Client: The target is a protein annotated as containing the putative catalytic core domain of MazG, an NTP pyrophosphohydrolase.

Target sequence: MEFKDLLKFIEVEDKRLTDFYNTYKEPEKKILGRTVKLSEELGELSNEILSHLSLQRKGKLENQKKDKLSEEFADMIITTLLVAKSMNIDIEKALEKKIKTIDGRY

Starting 82-residue minibinder: GDIDEIINELEFMLILLDILQEALEPLMERYRKRIEDADDDDDDDDIEDYKEIIELAEDVIKKFQKAEKAIEKIIAELRKES

Predicted structure:
């Protein structure tokens, strides 16, 4: 999947969520609701990262645990992009700017 | 390898969190200005919503910063094994 396909999915999903949750039709409530969701997922990701690090130190990191961490990161990326969409951030332009800055450091 | 892919995913997440943090400050400033400019005719429920958005955004920034520090530590540990 290319990044532009992901952004198209986010645009469609933003509209589906806005239509499904009537409260998301108001801009402030849309931003608030998605930011609360993101805050919840950051907590879950933090717990999964700590579990991953603990299991790695004990030599108990299994493929199933690696797959679960990857799924949590995918969920975080999607939710982060939905928050960005609700804030009207042009994420593609913001990423291009950041990537150029990072490449310039090397 | 699988470790390199996890590192790449973590680095992408750091970039996205940074972009959101850069956007949250002007967002909070816009709502702070709406509160400051409000007069007696403005709806009190709207003003309270603006205050709640600012407080939540501040909490999210703190959580982003904690997550970034944890992610950076994980990347460092994974690179030792890469």
């Amino acid at each position: 999947m290319e990044f532009k396909d992901l952004l198209k999915f986010i645009e469609v999903e933003d509209k589906r969520l806005t239509d499904f949750y009537n409260t998301y039709k108001e801009p402030e409530k849309k931003i608030l609701g998605r930011t609360v969701k993101l805050s919840e997922e950051l907590g879950e990701l933090s717990n999964e990262i700590l579990s991953h690090l603990s299991l790695q130190r004990k030599g108990k990191l299994e493929n199933q645990k690696k797959d679960k961490l990857s799924e949590e990161f995918a969920d975080m990326i999607i939710t982060t992009l939905l928050v960005a969409k609700s804030m009207n951030i042009d994420i593609e332009k913001a990423l291009e700017k950041k990537i150029k800055t990072i490449d310039g450091r090397y | 390898g699988d470790i390199d892919e996890i590192i790449n995913e973590l680095e992408f997440m750091l970039i996205l969190l940074d972009i959101l943090q850069e956007a949250l400050e002007p967002l909070m400033e816009r709502y702070r200005k709406r509160i400051e400019d409000a007069d007696d005719d403005d709806d009190d429920d709207d003003i309270e919503d603006y205050k709640e958005i600012i407080e939540l955004a501040e909490d999210v920034i703190k959580k982003f910063q904690k997550a970034e520090k944890a992610i950076e530590k994980i990347i460092a540990e994974l690179r030792k094994e890469s």

Where is the site?

Consultant: The binder's two long helices lie against a mostly helical, largely nonpolar surface. It includes the target's Leu32, Leu42, Phe73, Met76 and Leu95, interspersed with polar residues such as Glu28, Ser39, Thr80 and Lys98. All structures and binding outcomes here come from computation, not measurement.

Client: The first design combines Y31N and A67H. The binder's Tyr31, in helix 1, lies against the target's Glu28, and Ala67, in helix 2, meets the target's Leu42. What happens?

Consultant: The pair is predicted to be beneficial and becomes the template, the best design so far, on which further substitutions are made. Asn31 hydrogen-bonds to Glu28, while His67 keeps Leu42 and hydrogen-bonds to the target's Ser39, including its backbone. Polar side chains may suit these polar neighbours, but neither substitution can be credited alone.

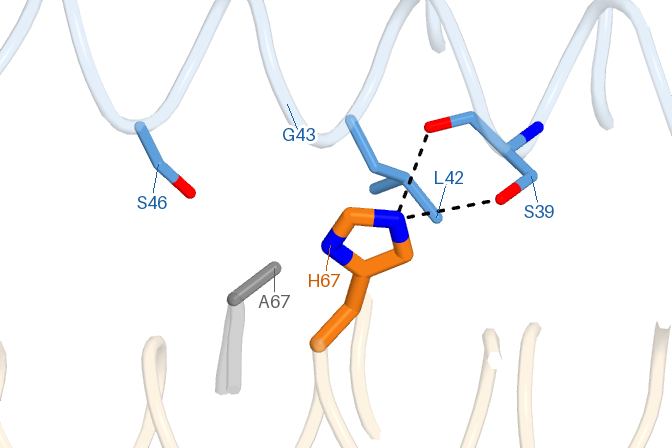
A67H beside the target's Ser39, Leu42, Gly43 and Ser46, with the old side chain gray, the new one orange and target residues blue. Here and below, any dashes link polar atoms that lie close in one sampled model; the text follows the consensus of the predictions, so the two can differ.

Client: What about L56E? Leu56, in helix 2, rests on the target's Leu32.

Consultant: It is predicted to boost binding and is kept. Glu56 still touches Leu32, presumably through its carbon stem, and elsewhere the binder's Glu77 gains a salt bridge to the target's Arg57. The local contacts do not explain the gain.

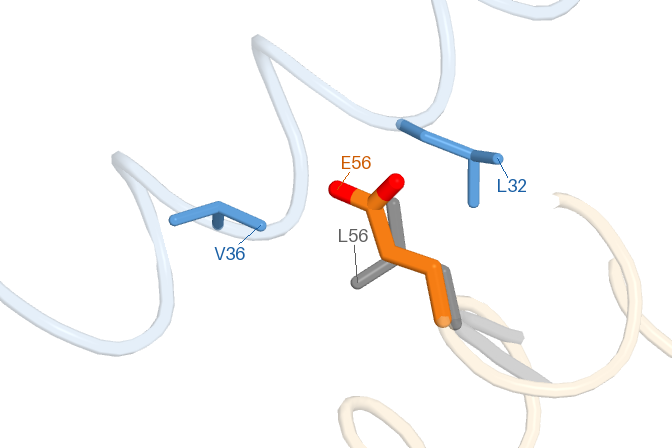
L56E near the target's Leu32 and Val36.

Client: And I71F? Ile71, also in helix 2, only grazes the target's Leu42 and Ser46.

Consultant: This is predicted to be advantageous, so it joins the template. Phe71 settles against Leu42, and its larger ring probably covers nonpolar surface that isoleucine hardly reaches.

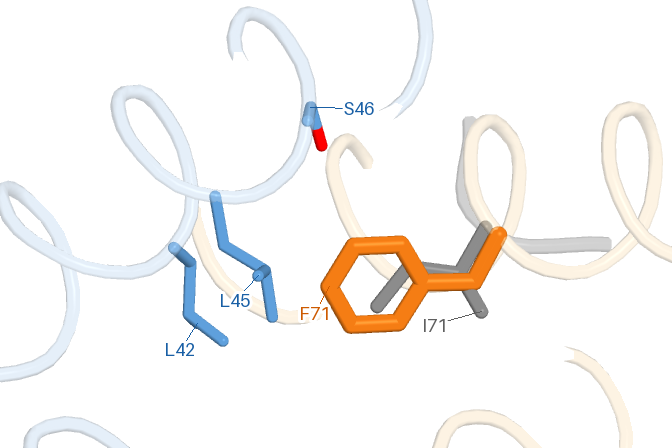
I71F with the target's Leu42, Leu45 and Ser46.

Client: Next come M13Q, R30K and A70R together. In helix 1, Met13 contacts the target's Met76 and Arg30 forms a salt bridge with Glu28. In helix 2, Ala70 just brushes Ser46.

Consultant: The combination is predicted to be beneficial, and all three carry forward. Gln13 keeps Met76, adds Leu42 and hydrogen-bonds to the target's Thr80. Arg70 hydrogen-bonds to the target's Asn47, while Lys30 has little contact with Glu28 in this model. The new hydrogen bonds plausibly help, though their shares cannot be separated.

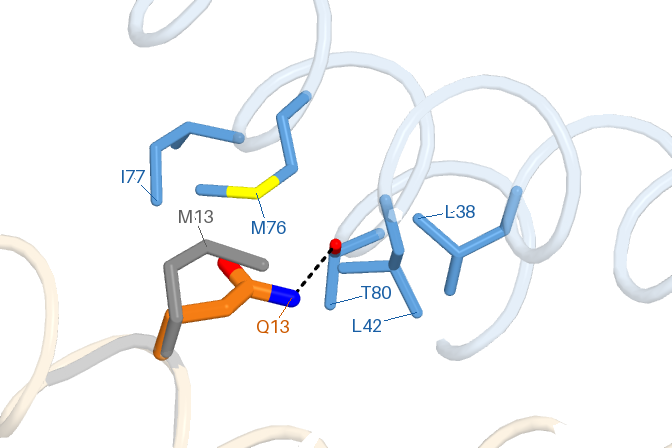
M13Q among the target's Leu38, Leu42, Met76, Ile77 and Thr80.

Client: How does D49Y fare? Asp49, in helix 2, has no consistent contact with the target.

Consultant: It is predicted to be neutral, and the template stands. Tyr49 leans on the target's Lys29, which also pairs with the binder's Glu56. Contacts at this edge may be too exposed to count for much.

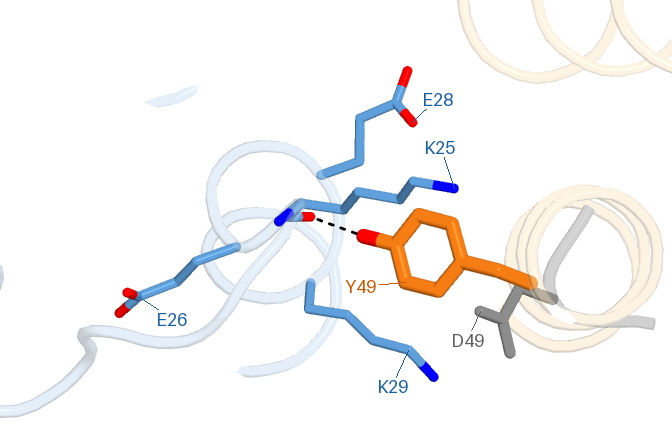
D49Y near the target's Lys25, Glu26, Glu28 and Lys29.

Client: What does E9G do? Glu9, in helix 1, lies against the target's Phe73.

Consultant: Glycine is predicted to boost binding and enters the template. It scarcely touches Phe73, while the binder's Arg70 gains contact with Ser46. Removing a charge from beside an aromatic ring may help, but that is uncertain, especially as glycine usually destabilizes helices.

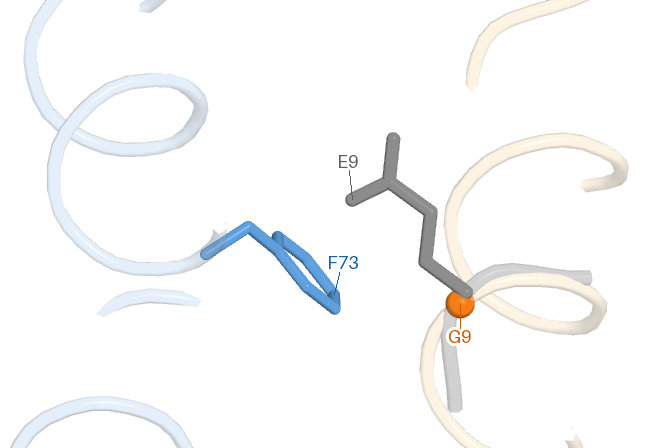
E9G beside the target's Phe73.

Client: Now take Q13V, R34H and L78I. Gln13 touches Leu42 and Met76 and bonds to Thr80. Arg34, in helix 1, has a salt bridge to Glu28, and Leu78, in helix 2, contacts the target's Leu53.

Consultant: Together they are predicted to be deleterious and are dropped. Val13 retains only Met76, His34 makes no lasting contact, and Ile78 stays on Leu53. The binder's Leu16 also loses the target's Ile91 and Leu95. The missing hydrogen bond and salt bridge are likely causes, but neither is isolated.

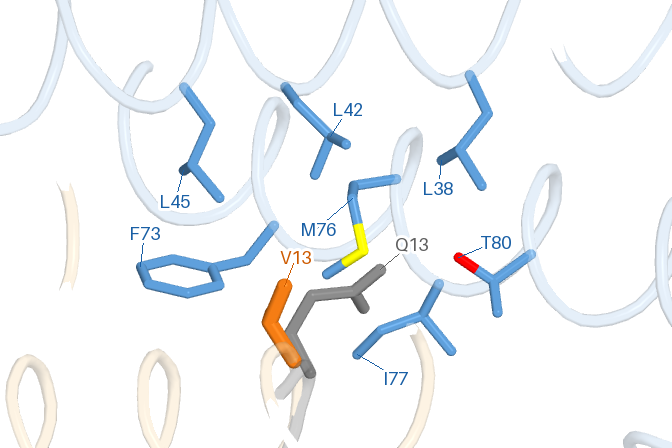
Q13V among target residues including Leu42, Met76 and Thr80.

Client: What of D18S with E81F? Asp18, in helix 1, forms a salt bridge with the target's Lys98, and Glu81, ending helix 2, forms one with Arg57.

Consultant: The pair is predicted to be tolerated, without displacing the template. Ser18 hydrogen-bonds to Lys98, and Phe81 finds no steady partner. These salt bridges seem to add little, perhaps because water competes for them.

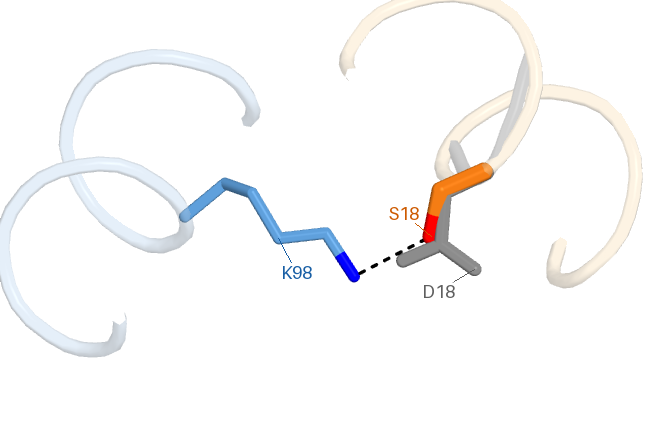
D18S beside the target's Lys98.

Client: And D2E? Asp2, at the start of helix 1, skims the target's His52, Leu61 and Lys66.

Consultant: Predicted binding is essentially unchanged, so Asp2 stays. The longer Glu2 reaches His52 with a hydrogen bond, which may be worth little at a mobile chain end.

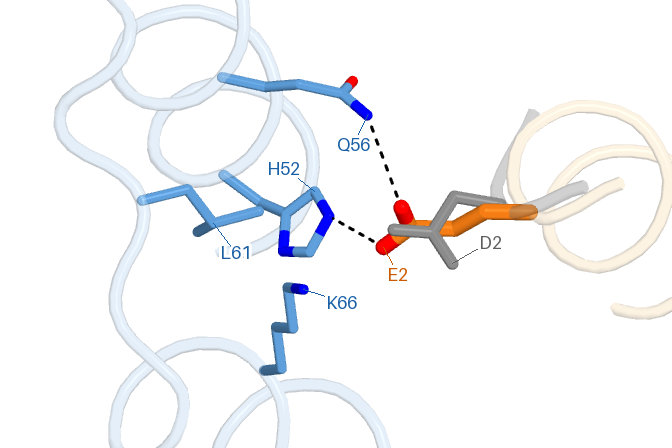
D2E near the target's His52, Gln56, Leu61 and Lys66.

Client: What happens with H67I? His67 touches Leu42 and hydrogen-bonds to the backbone of Ser39.

Consultant: The substitution is predicted to diminish binding and is not kept. Ile67 contacts Ser39 and Leu42 without the hydrogen bond, and the binder's Ile74 loses Ser46. A branched, nonpolar side chain may fit poorly so near the target's backbone.

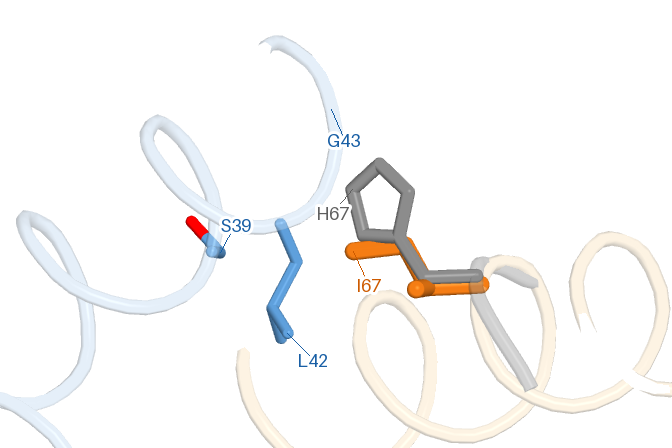
H67I with the target's Ser39, Leu42 and Gly43.

Client: Consider Q13E, E56D and R70Q. Gln13 meets Leu42, Met76 and Thr80, Glu56 touches Leu32, and Arg70 contacts Ser46 and bonds to Asn47.

Consultant: This set is predicted to be neutral, leaving the template as it is. Glu13 preserves glutamine's contacts, including the Thr80 hydrogen bond, and Asp56 still touches Leu32. Gln70 only brushes the target's Ser46 and Leu50. Glutamate's similar shape probably lets it stand in for glutamine, and the Asn47 bond looks dispensable, unless effects cancel.

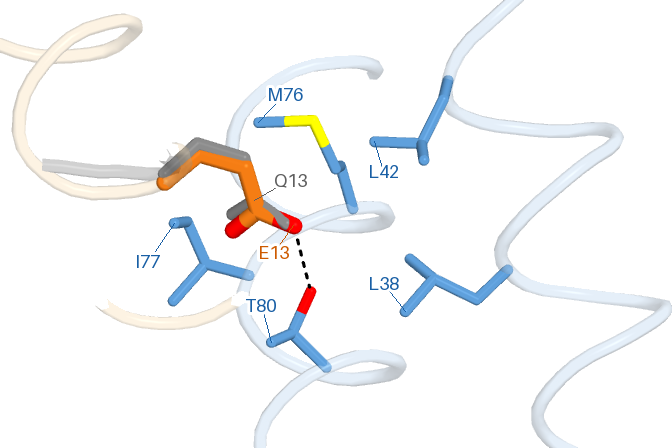
Q13E among the target's Leu38, Leu42, Met76, Ile77 and Thr80.

Client: How about F64A? Phe64, in helix 2, sits against the target's Thr35, Leu38, Ser39 and Leu42.

Consultant: Alanine is predicted to be damaging, and Phe64 remains. Ala64 has no stable contact with the target, so removing the ring probably leaves a gap over those leucines.

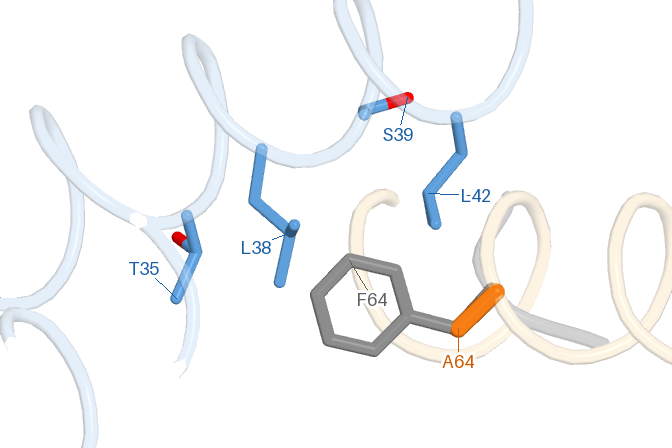
F64A facing the target's Thr35, Leu38, Ser39 and Leu42.

Client: And Q13S, F64T and H67S together? All three original residues touch Leu42, with Gln13 also bonding to Thr80, Phe64 spanning Thr35 to Ser39, and His67 bonding to Ser39.

Consultant: They are predicted to diminish binding greatly and are discarded. Ser13 keeps only Met76, Thr64 hardly reaches Leu42, and Ser67 touches Leu42 without bonding to Ser39. The binder's Ile6, Leu16 and Ile19 lose contacts too. Shrinking several side chains around Leu42 probably hollows out the centre of the interface.

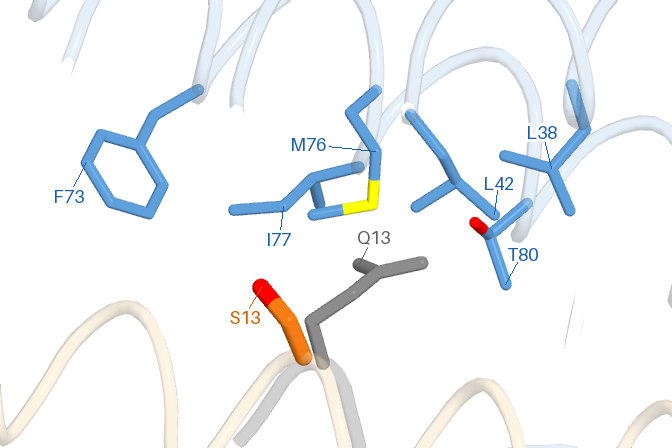
Q13S among target residues including Leu42, Met76 and Thr80.

Client: What does H67S do alone, given that His67 contacts Leu42 and the Ser39 backbone?

Consultant: It is predicted to be tolerated, with no gain, so the template keeps histidine. Ser67 holds on to Leu42, and the binder's Val60 and Lys63 pick up the target's Val36 and Ser39, respectively. The backbone hydrogen bond thus seems optional, and isoleucine's trouble more likely lies in its shape or nonpolar character. This also points to positions 13 and 64 in the previous design.

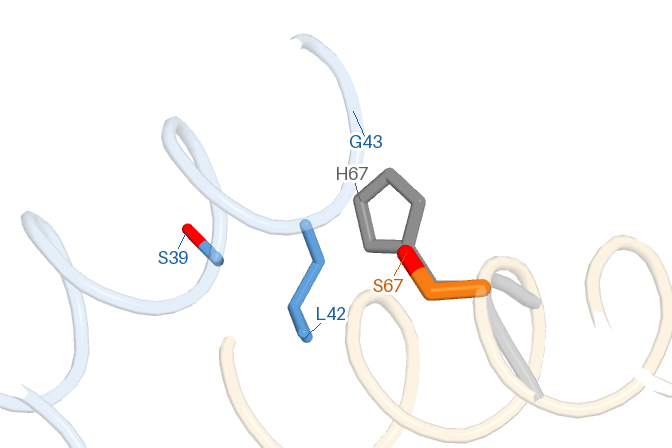
H67S with the target's Ser39, Leu42 and Gly43.

Client: What about I6L? Ile6, in helix 1, rests on the target's Ile49 and Leu69.

Consultant: The effect is predicted to be neutral, and Ile6 stays. Leu6 keeps Leu69 and trades Ile49 for Phe73, apparently an even exchange of nonpolar contacts.

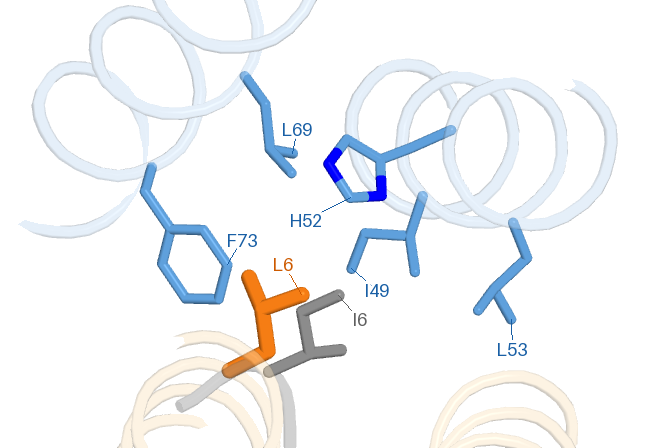
I6L among the target's Ile49, His52, Leu53, Leu69 and Phe73.

Client: And D18A, at the aspartate that pairs with Lys98?

Consultant: Alanine is predicted to be tolerated but is not adopted. It makes only glancing contact with Lys98. As with serine, the salt bridge seems expendable, perhaps because the binder's Glu22 also pairs with that lysine.

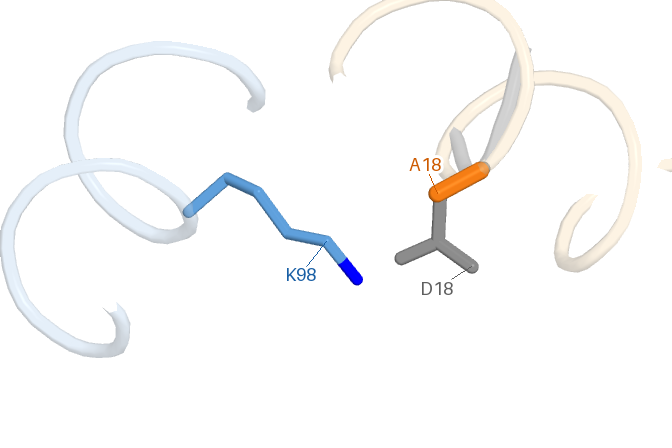
D18A beside the target's Lys98.

Client: Which design is best overall?

Consultant: The template carrying E9G, M13Q, R30K, Y31N, L56E, A67H, A70R and I71F. It is predicted to bind far better than the starting design, with a confidently modelled interface.

Final sequence: GDIDEIINGLEFQLILLDILQEALEPLMEKNRKRIEDADDDDDDDDIEDYKEIIEEAEDVIKKFQKHEKRFEKIIAELRKES

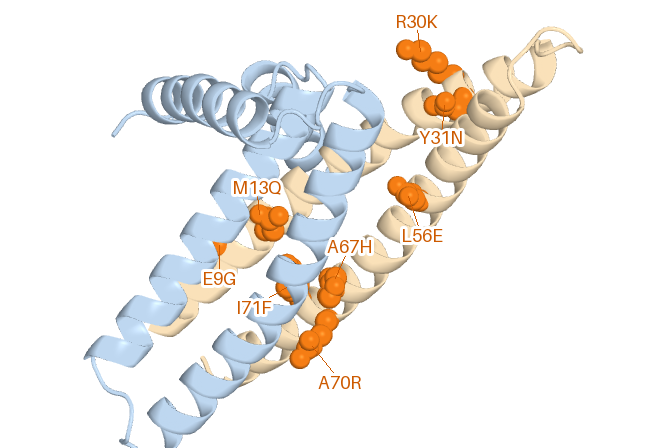
The final complex, with the target pale blue, the binder pale orange and side chains that differ from the start as orange spheres.

Client: What does this target want from a binder?

Consultant: The predictions favor large nonpolar side chains around the target's Leu42, namely phenylalanine at binder positions 64 and 71. Nearby, they favor glutamine or glutamate at 13, long enough to touch Leu42 and hydrogen-bond to Thr80, and histidine or serine at 67. Glycine is preferred to glutamate at 9, and glutamate to leucine at 56, for less clear reasons.

The binder's Phe12, Leu16, Ile19 and Leu20 cover the target's nonpolar stretch from Ile77 to Leu95, though no substitution tests them. Asn31 and Arg34 provide polar partners for Glu28, with support only from combined substitutions. Binder positions 2, 6, 18, 49 and 81 accept the alternatives tried without predicted gain.

The predictions argue against shrinking Phe64 or placing isoleucine at 67 and, less firmly, against shortening Gln13 or giving up Arg34.